The starting design is a 117-residue nanobody (VHH) modelled against the molybdopterin synthase sulfur carrier subunit from Thermoproteaceae. Every structure and binding outcome here comes from computation, not experiment.

Target sequence: MPRVKLAGVLVALAGGRDEVVLEGATVKEILSALSSISPKLYKRVVGEDGRPRADIYIAVNDVDIRLLSGLNTPVKKDDVVLLLAYIHPG

Starting design: QLQLVESGGGLVQAGGSMRLSCAASGFTSILSMGWHRQAPGKQRELVAKILAGFPTYDDSVKGRFTISRDNTKNTVYLQMNSLKVEDTAVYYCAATVMEYGSINAYWGQGTQVTVSS

The binder sits across target strand residue Y57, the nearby loops and a helix. Binder L51 and T96 lie against Y57, while binder L46, K49 and T56 surround target D62. CDR1 and binder M98 meet the target loop carrying Y86 and H88. Binder I103, A105 and W107 reach the target helix at R66 and L67.

## Design 1: I103R

With I103R, binding would probably be weaker than in the starting design. Binder I103, in CDR3, nestles among target D55, I56, Y57 and R66, and its backbone hydrogen-bonds to A54 and R66. The variant cannot be placed reliably, but a long, positive side chain may be unwelcome so near target R66.

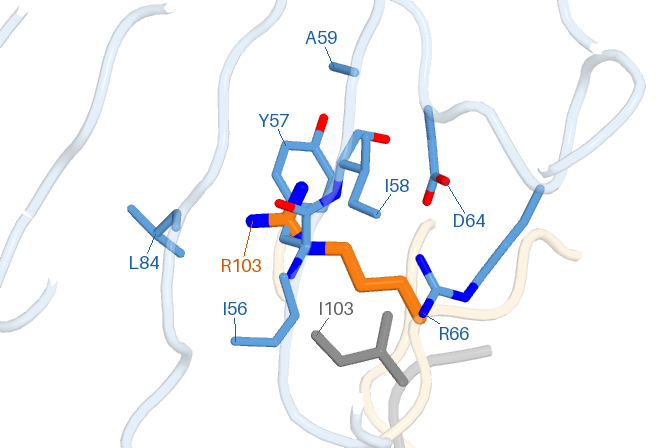
I103R overlaid on the earlier pose near target Y57, D64 and R66, with the old side chain gray, the new one orange and target residues blue. Throughout, dashed lines are the polar contacts of just the one model drawn; some don't hold up in repeat predictions, and the text doesn't count them.

## Design 2: A94K, I103L, N104G

The A94K, I103L, N104G variant is predicted to reduce affinity. Of these CDR3 residues, only I103 has extensive contacts to begin with: A94 grazes target L67, and N104 grazes target R66. No dependable pose emerges, and the loss cannot be assigned to one mutation.

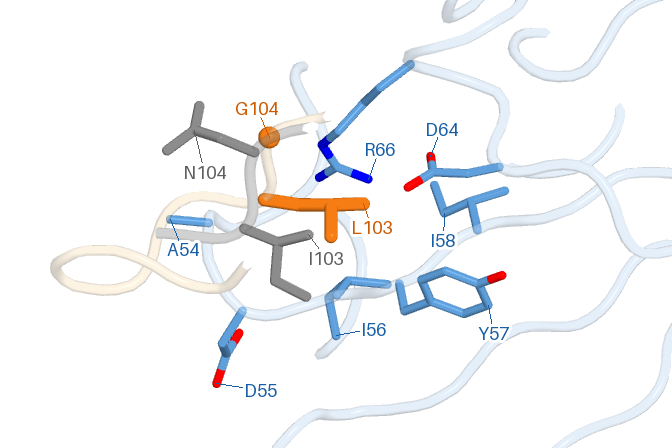
I103L and N104G overlaid on the earlier pose, with target A54, D55, Y57 and R66.

## Design 3: S29L, K49T, M98D

Predicted affinity after S29L, K49T and M98D: reduced. The mutations remove side chains that hydrogen-bond to target Y86 (from S29) and to target Y57 and the D62 backbone (from K49). They also put an acid where M98 meets target D55, inviting repulsion. Any of these could matter, as the new pose is uncertain.

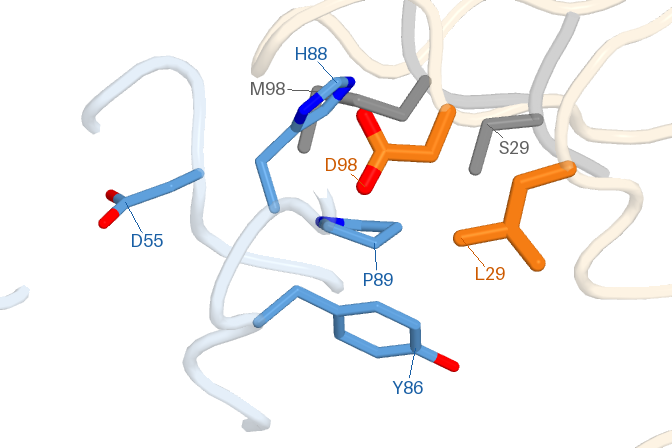
M98D and S29L with target D55, Y86 and H88.

## Design 4: K49R

With K49R, binding would probably be greatly improved, and this design replaces the start as the current lead. In CDR2, R49 keeps the lysine's hydrogen bonds to target Y57 and the D62 backbone and adds a salt bridge to D62. Its broad guanidinium group may suit this acidic loop by offering several hydrogen-bond donors at once. Elsewhere, binder M98 loses contact with target H88.

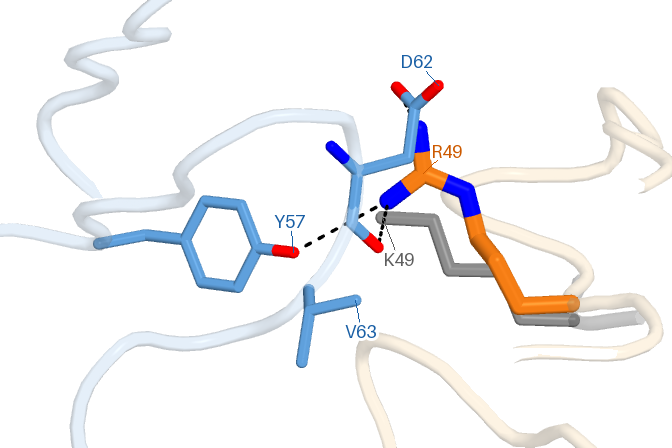
K49R with target Y57, D62 and V63.

## Design 5: S29T, L31I, R49Y

Combining S29T, L31I and R49Y is expected to lower affinity sharply. In the current lead, S29 hydrogen-bonds to target Y86, and L31 rests on target Y57 and Y86. Both become beta-branched, while position 49 loses the charge that pairs with target D62. The model gives no trustworthy pose to show which matters most.

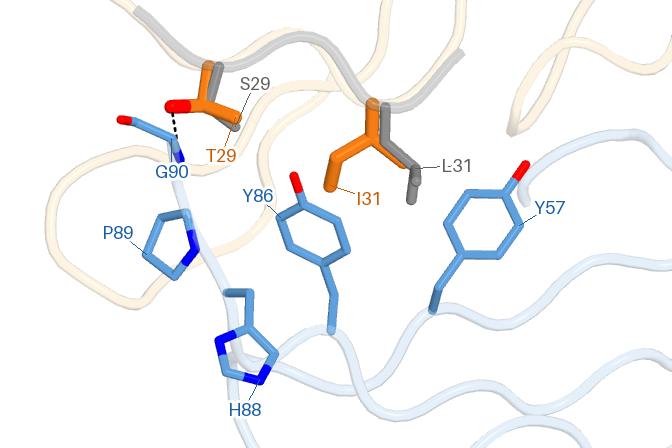
L31I and S29T with target Y57, Y86 and H88.

## Design 6: L31A, L51I, N104D

Modelled affinity after L31A, L51I and N104D: greatly reduced. Both binder leucines lie against target Y57, so shortening one and reshaping the other may leave that ring poorly covered. Binder N104 only brushes target R66. The variant's own contacts are unresolved.

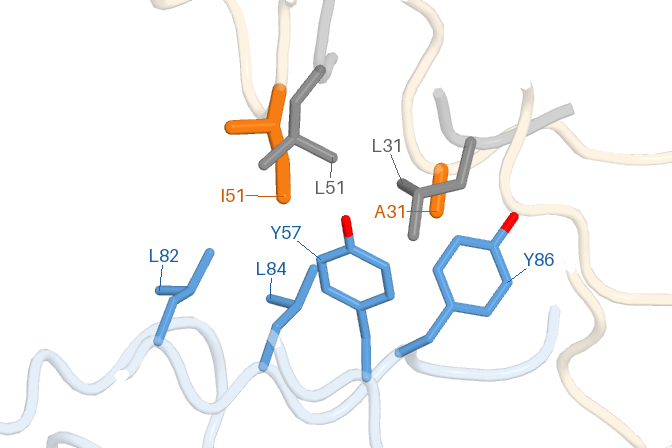
L51I and L31A with target Y57, L84 and Y86.

## Design 7: M98F

M98F would probably improve binding, and it joins K49R in the current lead. Binder F98 keeps the methionine's contacts with target D55 and Y86 and reaches H88 again. A flat, rigid ring plausibly fits these two aromatic neighbours better than a flexible chain does.

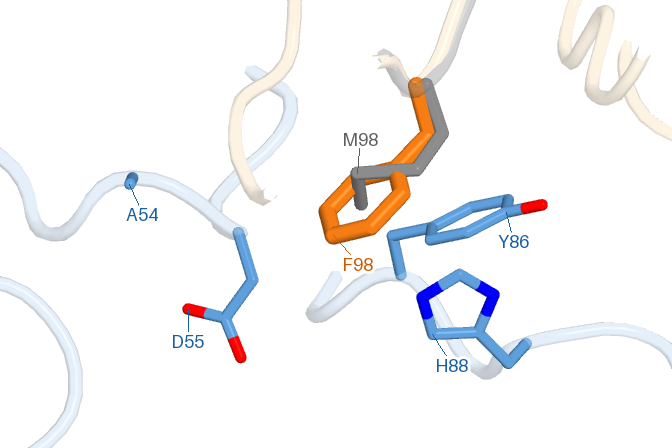
M98F with target D55, Y86 and H88.

## Design 8: R49K

The R49K reversion is predicted to cause a large drop in affinity. Binder K49 still forms a salt bridge with target D62, and it even adds hydrogen bonds to target Y57 and the D62 backbone. The contacts do not explain the loss, and they suggest that arginine's advantage goes beyond having a salt bridge.

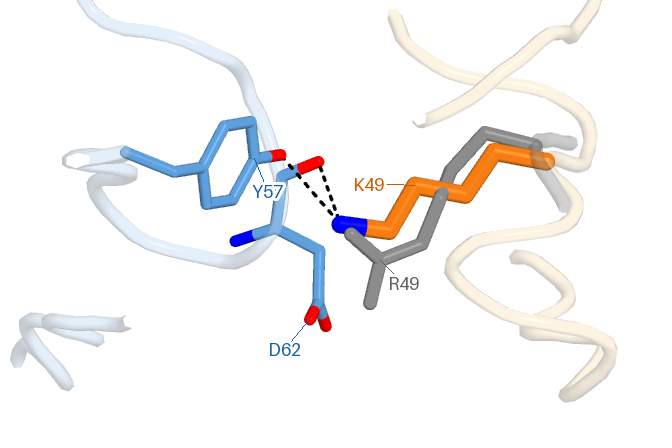
R49K with target Y57 and D62.

## Design 9: R49Y

Expected affinity after R49Y alone: much reduced. A bulky, neutral ring cannot reproduce the arginine's ion pair with target D62, and the binder finds no convincing pose. This mutation may be enough to account for design 5.

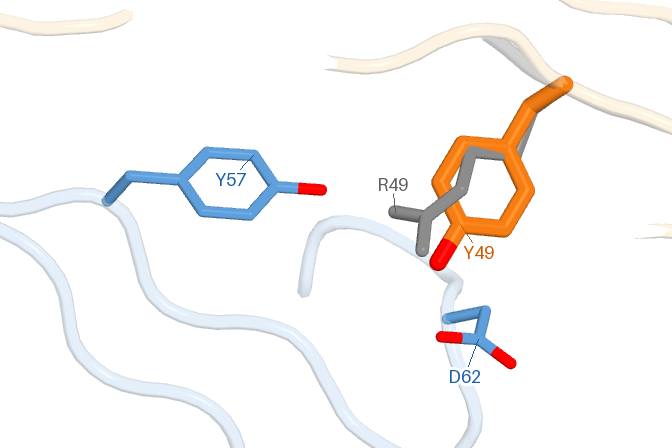
R49Y overlaid on the earlier pose, with target Y57 and D62.

## Design 10: R49Q

With R49Q, binding would probably be severely compromised. Binder Q49 hydrogen-bonds to the backbone of target D62 but gives up the salt bridge and packing there. A shorter, neutral donor appears insufficient, even with a new contact between binder S102 and target A54.

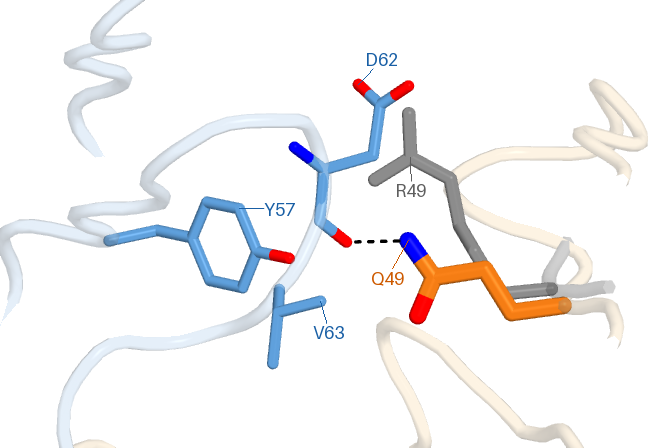
R49Q with target Y57, D62 and V63.

## Design 11: S29D, F54E, I103L

Together, S29D, F54E and I103L are predicted to enhance affinity, and all three enter the current lead. Binder S29 by now only skims target Y86, whereas D29 lies against target H88 and hydrogen-bonds to it. Binder L103 retains the isoleucine's contacts and adds target Y86. Binder position 54 has no lasting contact before or after.

Elsewhere, binder L31 gains target L84, and binder T96 loses packing against target D64 but keeps its hydrogen bond. A closer fit along the target's Y86 and H88 loop may explain the gain, though no mutation is tested alone.

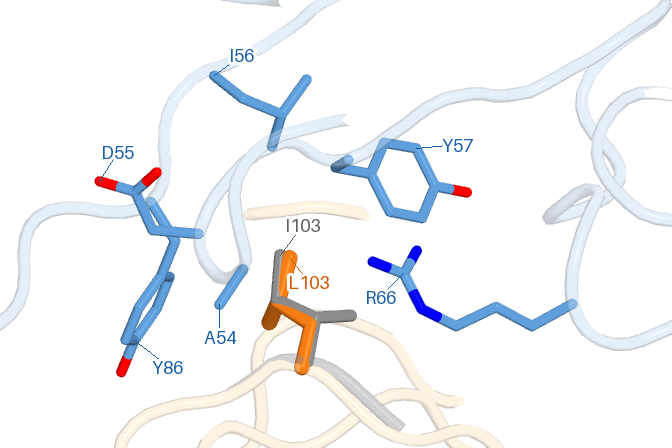
I103L with target A54, D55, Y57, R66 and Y86.

## Design 12: S32F, S102Y, L103Y

Computed affinity after S32F, S102Y and L103Y: greatly reduced. In the current lead, S32 has no stable target contact, S102 grazes target A54, and L103 is closely surrounded. Three large rings may crowd the interface, but there is no reliable pose to confirm it.

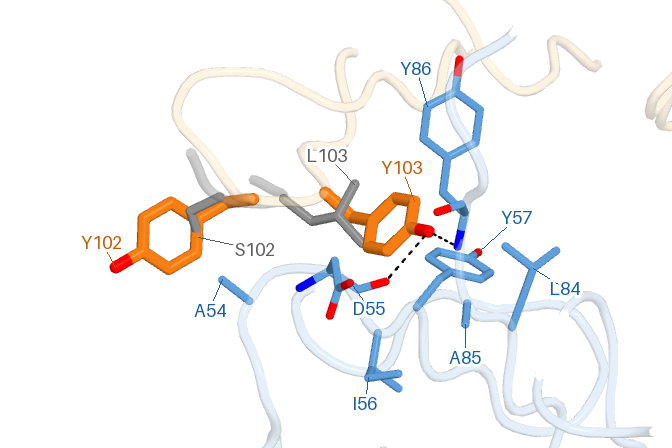
L103Y and S102Y with target A54, D55, Y57 and Y86.

## Design 13: D29S, L51I, F98L

With D29S, L51I and F98L, binding would probably be far weaker. Binder S29 keeps a hydrogen bond to target H88 but loses the packing, and I51 still touches target Y57. Binder L98 no longer reaches target D55, and binder L31 loses target L84. The cost may come from several lost contacts adding up.

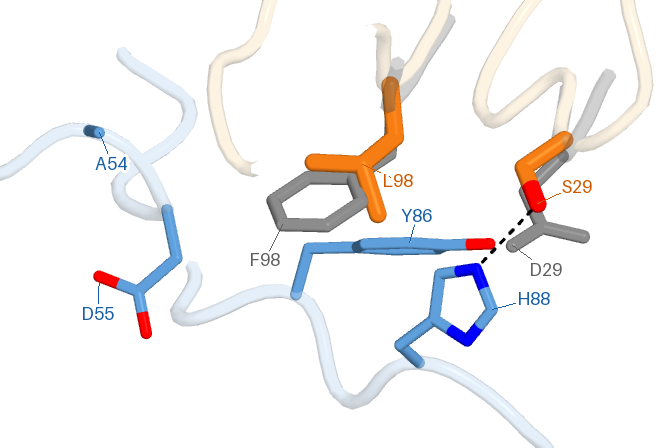
F98L and D29S with target D55, Y86 and H88.

## Design 14: D29S, A105E, Y106V

The D29S, A105E, Y106V variant is expected to reduce affinity greatly. Beforehand, binder D29 engages target H88, A105 sits against target R66 and L67, and Y106 brushes L67. Glutamate might seem a natural partner for R66, but it may be too large here. With the pose unsettled and three mutations at once, that remains a guess.

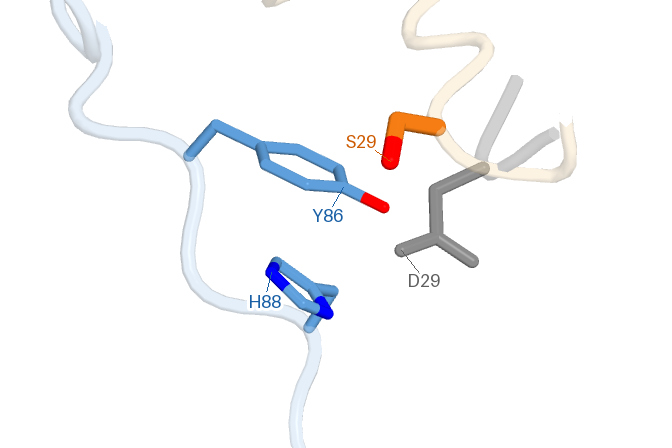
D29S overlaid on the earlier pose, with target Y86 and H88.

## Design 15: L31V, R49L, F98Y

Predicted affinity after L31V, R49L and F98Y: reduced. The shorter V31 loses target L84, and L49 touches target D62 without a salt bridge or hydrogen bond. Y98 keeps the phenylalanine's partners. Binder L46 and T56 lose target V63 and D62 respectively, although binder T96 regains packing on target D64. A looser hold on the D62 loop is a plausible contributor.

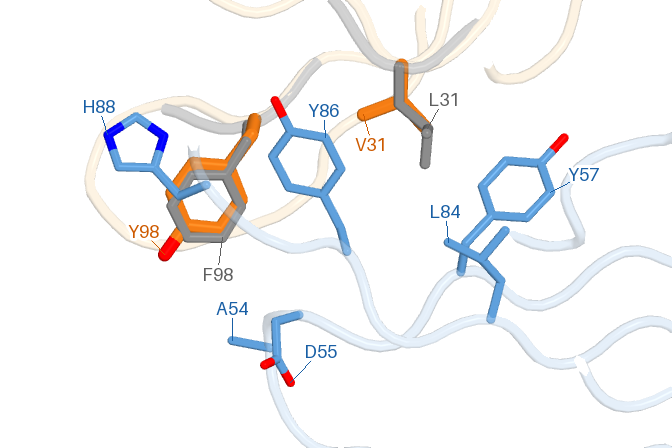
F98Y and L31V with target D55, Y57, L84, Y86 and H88.

## Design 16: A105L

A105L would probably weaken binding a great deal. Binder A105 touches both target R66 and L67, whereas leucine keeps only L67. Binder H36 also loses target V63, and T96 loses its hydrogen bond to target D64, while S102 gains target A54. These scattered changes suggest that extra bulk against the helix shifts the binder.

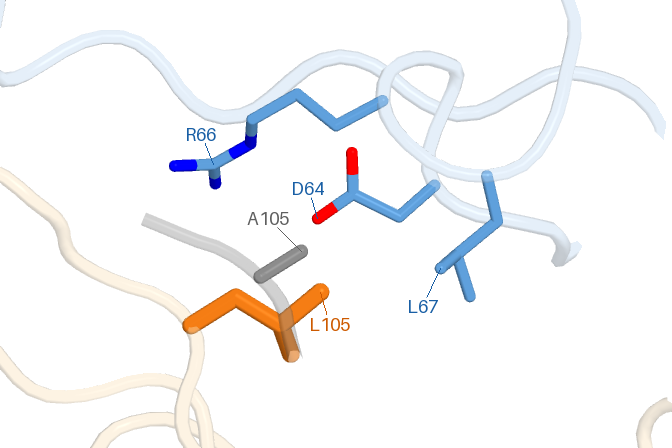
A105L with target D64, R66 and L67.

## The top-ranked design

Design 11 ranks highest, with far better predicted binding than the start. It carries S29D, K49R, F54E, M98F and I103L.

Final sequence: QLQLVESGGGLVQAGGSMRLSCAASGFTDILSMGWHRQAPGKQRELVARILAGEPTYDDSVKGRFTISRDNTKNTVYLQMNSLKVEDTAVYYCAATVFEYGSLNAYWGQGTQVTVSS

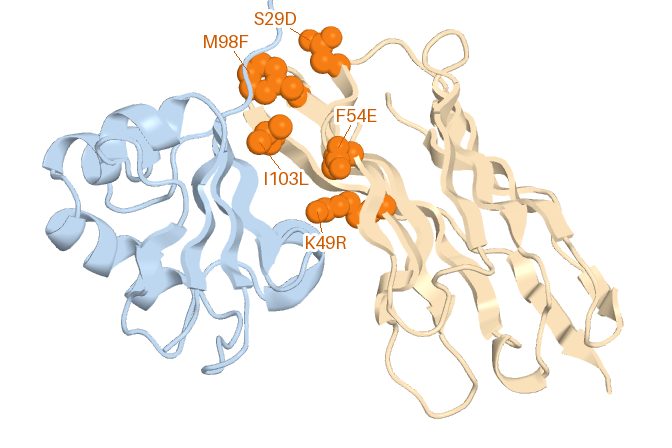
The whole final complex, with the target pale blue, the binder pale orange and side chains that differ from the start as orange spheres.

## What this target wants

The predictions most clearly favor arginine at binder position 49, facing target D62. They also favor phenylalanine at 98, against target D55, Y86 and H88, and a small residue such as alanine at 105, against the helix. Aspartate at 29, leucine at 103 and the non-contacting glutamate at 54 are supported only as a group.

Around these, the best model keeps binder L31 and L51 on target Y57, T96 hydrogen-bonded to target D64, and framework H36, L46 and W107 over target V63 and L67. None of these is varied alone.

The predictions disfavor lysine, glutamine or tyrosine at binder position 49, arginine at 103 and added bulk at 105. More tentatively, they argue against shortening L31, putting aspartate or leucine at 98, or loading 32, 102 and 103 with aromatic rings.